Residue swaps in a nanobody directed at an AraC/XylS-type protein

The target was an HTH araC/xylS-type domain-containing protein from Gammaproteobacteria.

Target sequence: MQPRPIAETSSPFPSPTQGLDWGNDHHHARIANVLRHMQAHFAEPLDINALADIASMSQSSLHQHFNAVTNASPLQYIKAIRLHRAQHLLSDSQLSVSEAAWEAGYQSLSQFSREYKRLFGDVPSRAVGSVVG

Starting nanobody (VHH), numbered sequentially along the chain: QVQLQESGGGLVQAGGSLRLSCAASGNISSFISVGWYRQAPGKEREFVAGIVVIQFPSYADSVKGRFTISRDNAKNTVYLQMNSLKPEDTAVYYCAVSGELGLYDIRDLDYWGQGTQVTVSS

Folding the sequences together gives this model.
Amino acid sequence: MQPRPIAETSSPFPSPTQGLDWGNDHHHARIANVLRHMQAHFAEPLDINALADIASMSQSSLHQHFNAVTNASPLQYIKAIRLHRAQHLLSDSQLSVSEAAWEAGYQSLSQFSREYKRLFGDVPSRAVGSVVG
Amino acid sequence: QVQLQESGGGLVQAGGSLRLSCAASGNISSFISVGWYRQAPGKEREFVAGIVVIQFPSYADSVKGRFTISRDNAKNTVYLQMNSLKPEDTAVYYCAVSGELGLYDIRDLDYWGQGTQVTVSS
Repeated sequence: MQPRPIAETSSPFPSPTQGLDWGNDHHHARIANVLRHMQAHFAEPLDINALADIASMSQSSLHQHFNAVTNASPLQYIKAIRLHRAQHLLSDSQLSVSEAAWEAGYQSLSQFSREYKRLFGDVPSRAVGSVVG
Repeated sequence: QVQLQESGGGLVQAGGSLRLSCAASGNISSFISVGWYRQAPGKEREFVAGIVVIQFPSYADSVKGRFTISRDNAKNTVYLQMNSLKPEDTAVYYCAVSGELGLYDIRDLDYWGQGTQVTVSS
């Protein structure tokens, strides 16, 4: 039987709770569950109602506590996950720009390219082909 | 409103290390992008390193593997650890923040520090 790869250490994402102070606040535990869900399902359409249900909160309460923990909205957070996943795919795999965008959860290549360039400074096509086999 | 203050710059020999600090006054919880930028004499200001949504660092190619950005939320402070310094790293270093998801376009940054000089001698 072949050994399993190191699952958690091979993830391209930081731990969902890394660098955060959780204390005994039950709202922080609920937000941690939301972050774990988002990191596992980042490529799926963002569904605020589903996240609110996971947190056992109203949408308003979710946004408030999510921002307190992450300094971001759920939409901003999932964009950051998707863009960093795409960057990893472009540098470490043989995927095309459109394949990397799709794998990261984008449905619009023009939106992907614009957001990618704004965050990383170059269009995604400049990252492709760093490694040629 | 937030005010940013850089410190930790100075003169160092090539191969040496410095740690820059950016202390924020006021509440920066509404700022999702935090970055370090530098401007050498006669050159445009350029991105060095940044963190978005607290957890996702990014680095310019010229500093990858040598510089490390970090954040201490309790102190409302961002750090840039600069190792293996080279003369071409000589510049004024600035920190800046944005309420939007973006690091590379300096026009997107909302507040800037005053800068700290880093000089690397050969």

All structures and binding changes described here were computed predictions, not measurements.

(1) The Gln55→Asn variant seemed, in the prediction, to bind the target less strongly than the starting design, which remained the running best. In CDR2, Gln55 had hydrogen-bonded to target Tyr77 and to the backbone of target Ser15, Pro16 and Gln18. Asparagine keeps the amide but is one methylene shorter, so it may have fallen short of these partners, although the variant could not be placed reliably.

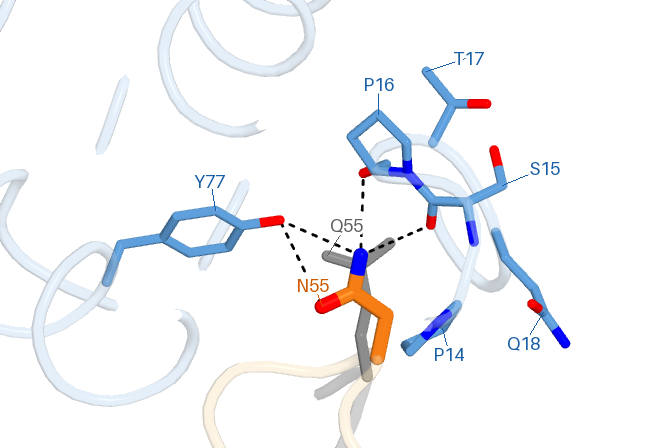
Gln55→Asn near target Ser15, Pro16, Gln18 and Tyr77, with the old side chain in gray, the new one in orange and target residues in blue. Only one of the repeated predictions is pictured each time, with dashes for its possible hydrogen bonds; the text counts only contacts that most of the models share.

(2) The predicted effect of Val53→His on binding was strongly detrimental. Val53 of CDR2 had rested against target Ala72, Tyr77 and Ala80, a largely nonpolar patch. No dependable arrangement emerged for the variant, but the larger, more polar imidazole was plausibly hard to accommodate there.

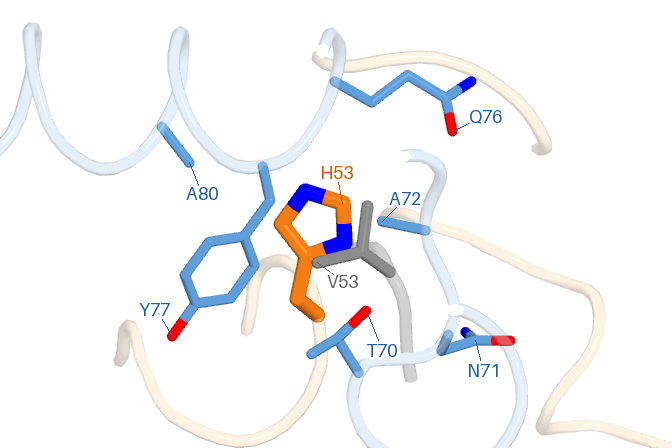
Val53→His with target Ala72, Tyr77 and Ala80.

(3) The Ile54→Leu + Phe56→Met + Glu100→Trp variant's modelled binding fell far below that of the running best. In CDR2, Ile54 had contacted target Leu20, Thr70 and Asn71, while Phe56 had lain against target Pro14, Tyr77, Ala80, Ile81 and His84. In CDR3, Glu100 had met target Arg118. The new contacts were uncertain. Losing a well-seated aromatic ring or an acid beside arginine could have been costly, but no single swap could be blamed.

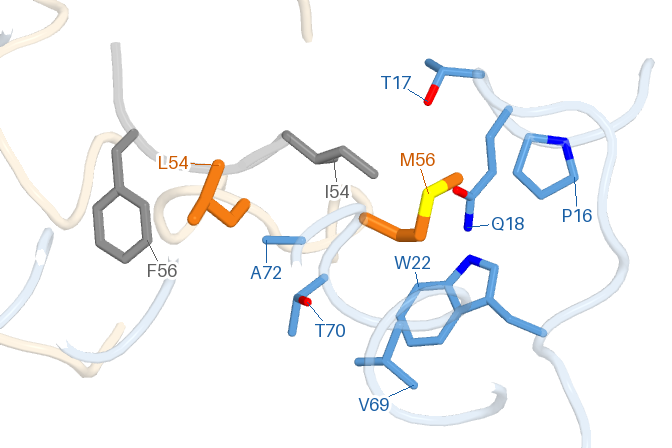
Ile54→Leu + Phe56→Met with target Pro16, Gln18, Trp22, Val69, Thr70 and Ala72.

(4) The Gly102→Val variant appeared in the model to bind more strongly than the running best, and replaced it. Gly102 of CDR3 had only grazed target Arg118 and Leu119, whereas valine packed against Arg118. Binder Tyr104 and Asp105 also gained main-chain hydrogen bonds to that arginine's backbone. A β-branched residue in place of flexible glycine may have both added contact surface and steadied the loop for backbone pairing.

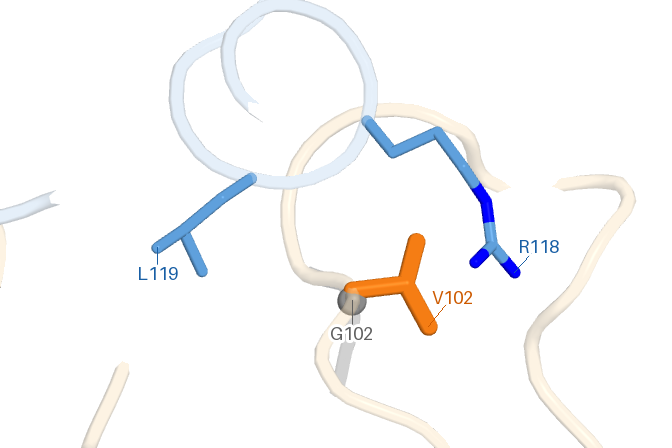
Gly102→Val with target Arg118 and Leu119.

(5) The computed effect of Ile54→Val + Leu101→Phe + Asp108→Glu on binding was detrimental. In CDR2, Val54 kept target Thr70 and Asn71 but lost Leu20. In CDR3, Phe101 added target Gln76 and Leu119 to the existing Lys79 and Ala80 contacts, and Glu108 preserved the salt bridge to target Arg118. However, binder Leu103, Tyr104 and Asp105 lost their backbone hydrogen bonds to that arginine. Whichever swap caused it, this loss may have outweighed the extra packing.

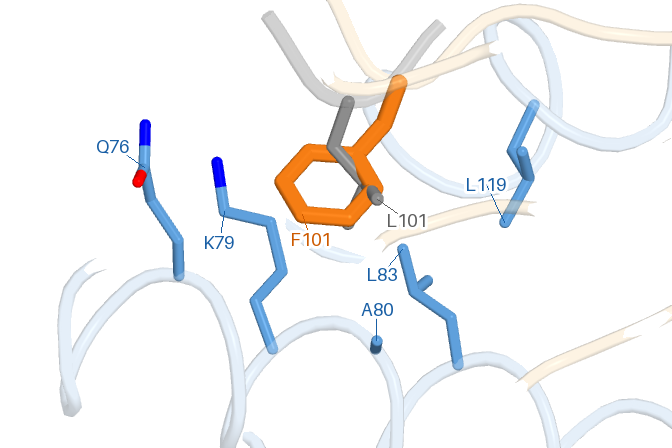
Leu101→Phe with target Gln76, Lys79, Ala80, Leu83 and Leu119.

(6) The Ser58→Asn variant outperformed the running best in predicted binding, and the swap was carried forward with Val102. At this CDR2 position, serine and asparagine both hydrogen-bonded to target His84. The longer amide may have met the imidazole at a better distance or angle, but the contacts alone did not explain the gain.

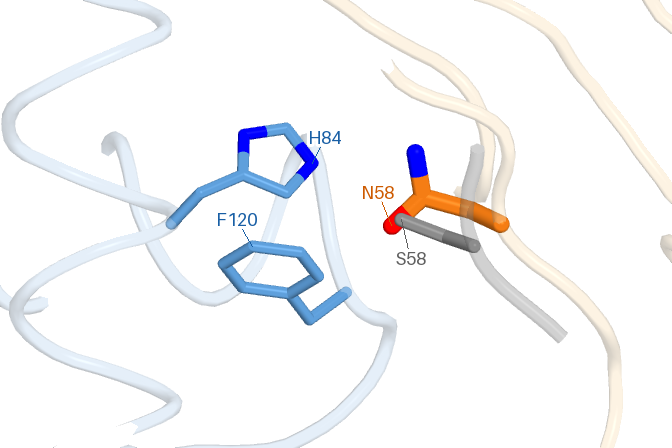
Ser58→Asn with target His84 and Phe120.

(7) The Asp105→Thr variant was predicted to bind far less strongly than the running best. In that design, Asp105 of CDR3 had only brushed target Arg118, and the threonine variant could not be positioned with confidence. So light a contact did not account for the large loss. Aspartate may have supported the loop's shape or supplied useful negative charge near the arginine.

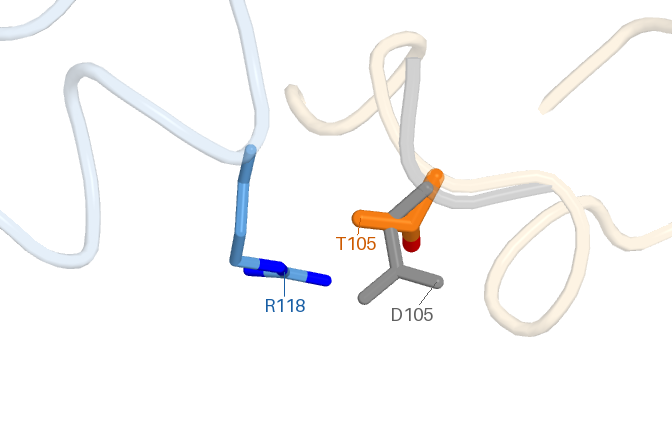
Asp105→Thr, laid onto the earlier design's pose, with target Arg118.

(8) The modelled effect of Gln55→Trp on binding was unfavorable. The indole in CDR2 lay against target Pro14, Pro16, Leu35 and Tyr77, but glutamine's hydrogen bonds to Tyr77 and the target backbone disappeared, as did its contact with target Leu20. The backbone of binder Gly99 also lost its hydrogen bond to target Gln76. Nonpolar bulk apparently did not repay these losses.

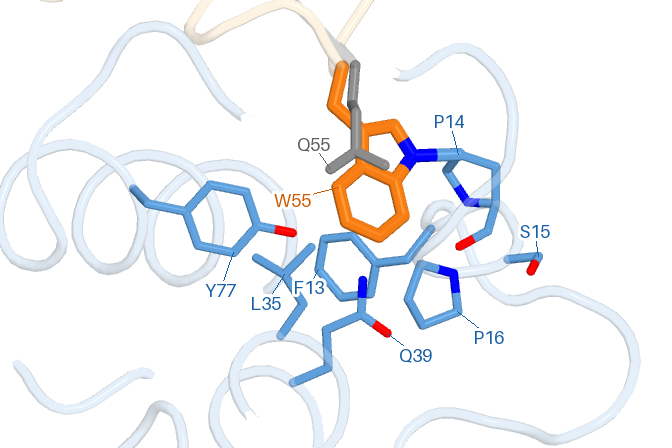
Gln55→Trp with target Pro14, Pro16, Leu35 and Tyr77.

(9) The Asp105→Pro variant underperformed the running best in computed binding by a wide margin. Aspartate had made only glancing contact with target Arg118, and no trustworthy placement was found with proline. Proline restricts the backbone and lacks an amide hydrogen, but threonine had also fared very badly, which suggested that losing aspartate from CDR3 was the shared cause.

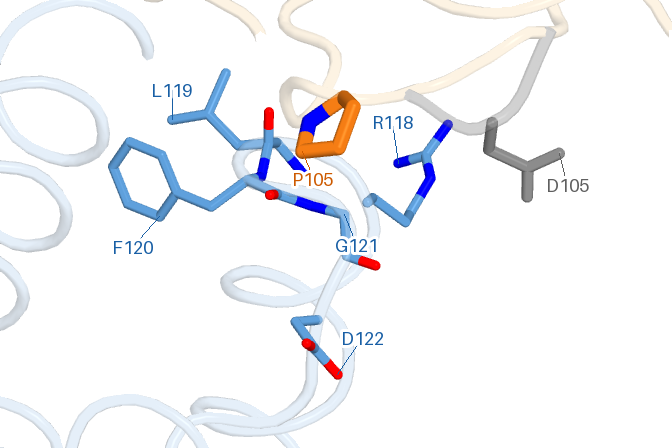
Asp105→Pro, laid onto the earlier design's pose, with target Arg118 through Asp122.

(10) The Asp108→Leu variant seemed, as modelled, to bind about as strongly as the running best, and was not kept. The salt bridge from this CDR3 position to target Arg118 gave way to packing against the same residue. Arginine offers an aliphatic stem as well as a charge, so either that packing compensated or the salt bridge had contributed little.

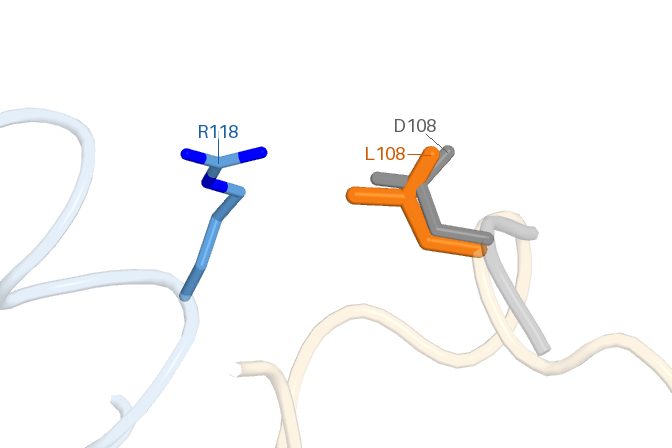
Asp108→Leu with target Arg118.

(11) The predicted effect of Val53→Gly + Gln55→Asn + Ile106→Pro on binding was favorable, and all three swaps entered the running best. In CDR2, Gly53 gave up valine's packing and only skimmed target Thr70 and Asn71, while Asn55 lost glutamine's hydrogen bonds and lightly met target Pro14 and Tyr77. Position 106 of CDR3 had no stable target contact before or after. Elsewhere, binder Val52 gained contact with target His84, framework Arg71 reached target Asn71, and binder Tyr104 paired with the backbone of target Leu119. Binder Phe56 lost target Pro14, and binder Leu103 lost its backbone bond to target Arg118 and its packing against Leu119. The loops appeared to have resettled, perhaps explaining why Asn55, harmful alone in design 1, was tolerated here. No swap could be credited individually.

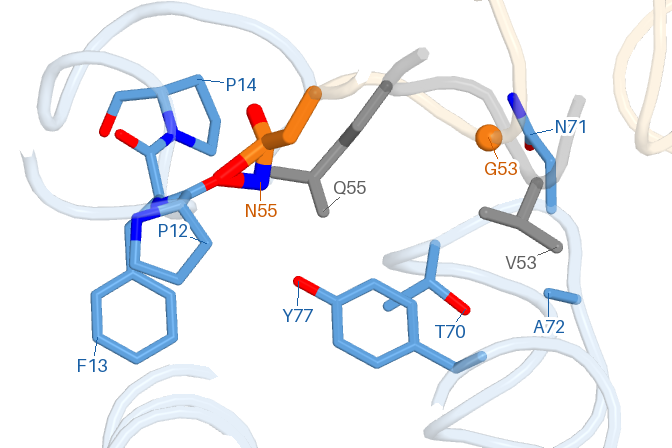
Val53→Gly + Gln55→Asn with target Pro14, Thr70, Asn71, Ala72 and Tyr77.

(12) The Leu103→Gly variant's predicted binding fell short of the running best. Leu103 of CDR3 had formed a main-chain hydrogen bond with the backbone of target Leu119, whereas glycine scarcely reached target Arg118 and Leu119. Binder Asn58 traded its hydrogen bond to target His84 for contact with target Phe120, and binder Asn55 gained a hydrogen bond to target Tyr77. Glycine's flexibility may have loosened the backbone pairing.

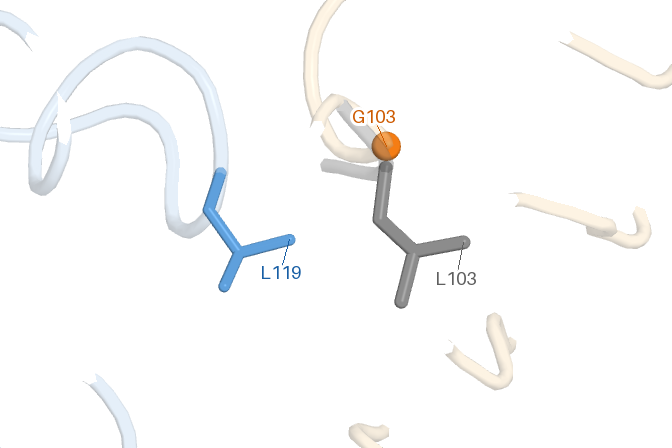
Leu103→Gly with target Leu119.

(13) The Ile32→Leu variant was expected from the model to bind about as strongly as the running best, which stood. Both isomers packed against target Ala72 and Gln76, suggesting that this CDR1 site was indifferent to their branching. New hydrogen bonds, between the backbones of binder Ile54 and target Thr70 and from binder Asn55 to target Tyr77, brought no evident benefit.

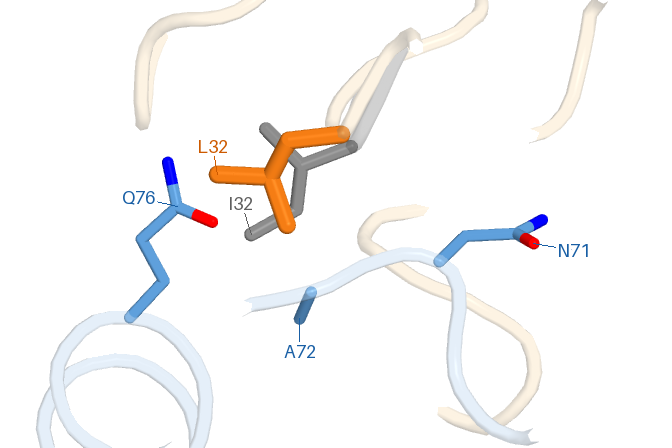
Ile32→Leu with target Asn71, Ala72 and Gln76.

(14) The computed effect of Ile54→Pro on binding was neutral, and isoleucine was retained. Proline kept the contact with target Thr70 and added target Leu20, while binder Asn55 again hydrogen-bonded to target Tyr77. This stretch of CDR2 apparently accepted a constrained backbone, with the ring standing in for isoleucine's nonpolar surface.

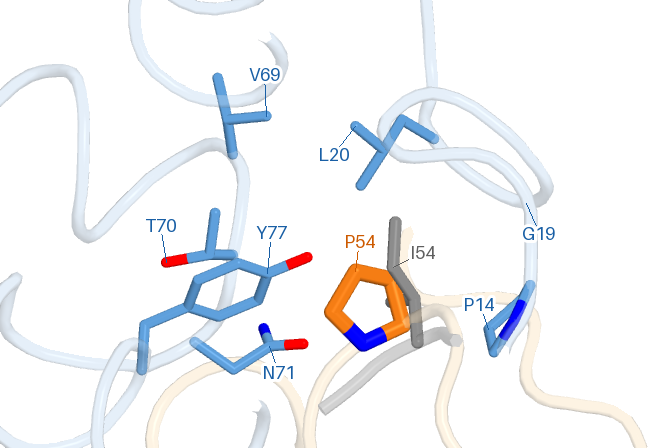
Ile54→Pro with target Leu20, Thr70, Asn71 and Tyr77.

(15) The Val34→Met variant's modelled binding paralleled that of the running best, and the swap was not adopted. Neither residue at this CDR1 position made lasting contact with the target. Binder Asn55 and Asn73 gained hydrogen bonds to target Tyr77 and the target Val69 backbone, respectively, and binder Leu101 exchanged target Leu119 for Gln76. These indirect shifts seemed to be minor or to cancel out.

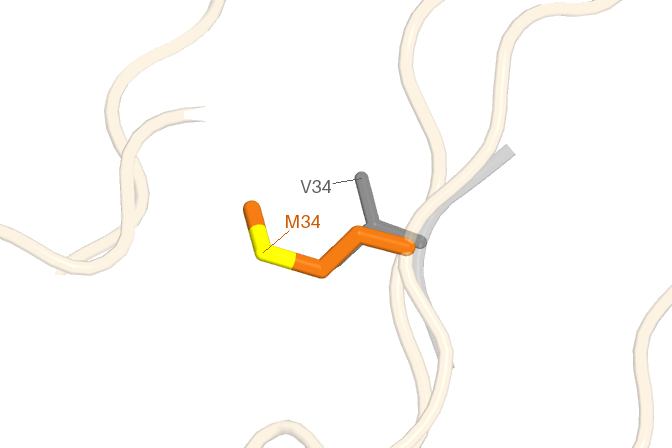
Val34→Met, with no target residue near enough to be drawn.

The best design overall was design 11, which carried Val53→Gly + Gln55→Asn + Ser58→Asn + Gly102→Val + Ile106→Pro. Its predicted binding was far better than that of the start, and its interface was modelled with confidence.

Final sequence: QVQLQESGGGLVQAGGSLRLSCAASGNISSFISVGWYRQAPGKEREFVAGIVGINFPNYADSVKGRFTISRDNAKNTVYLQMNSLKPEDTAVYYCAVSGELVLYDPRDLDYWGQGTQVTVSS

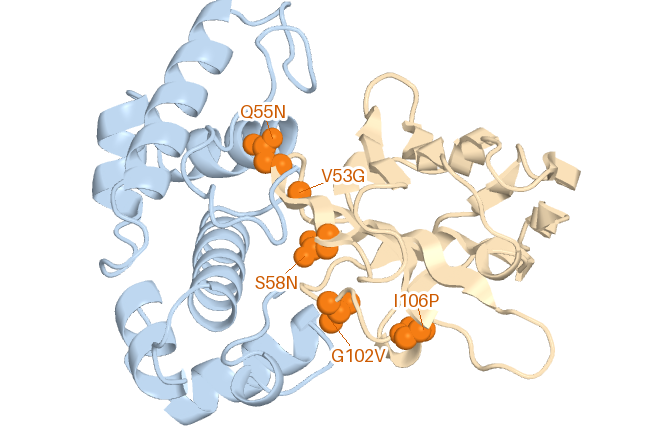
The whole final complex, with the target in pale blue, the binder in pale orange and side chains that differ from the start as orange spheres.

Taken together, the predictions favored a binder that covered the target helix around Gln76 to His84 while pairing its CDR3 backbone with target Arg118 or Leu119. On the helix, aromatic binder Phe56 covered target Tyr77, Ala80, Ile81 and His84, supported by the binder's aliphatic Val52, Leu101 and either isoleucine or leucine at 32. Asparagine was preferred to serine at binder position 58, facing target His84. In CDR3, the favored arrangement had Glu100 salt-bridged to target Arg118, Val102 packed against that arginine, Leu103 and Tyr104 bonded to the target Leu119 backbone, and Tyr104 lying against target Phe120. Binder Gly53, Asn55 and Pro106 were favored only as a set.

The predictions argued against glycine at binder position 102 or 103, histidine at 53, tryptophan or an unaccompanied asparagine swap at 55, and threonine or proline in place of Asp105, despite its sparse contacts. They tolerated methionine at 34, proline at 54 and leucine at 108. Extra contacts alone did not reliably help, and preserving the CDR3 backbone pairing appeared to matter more.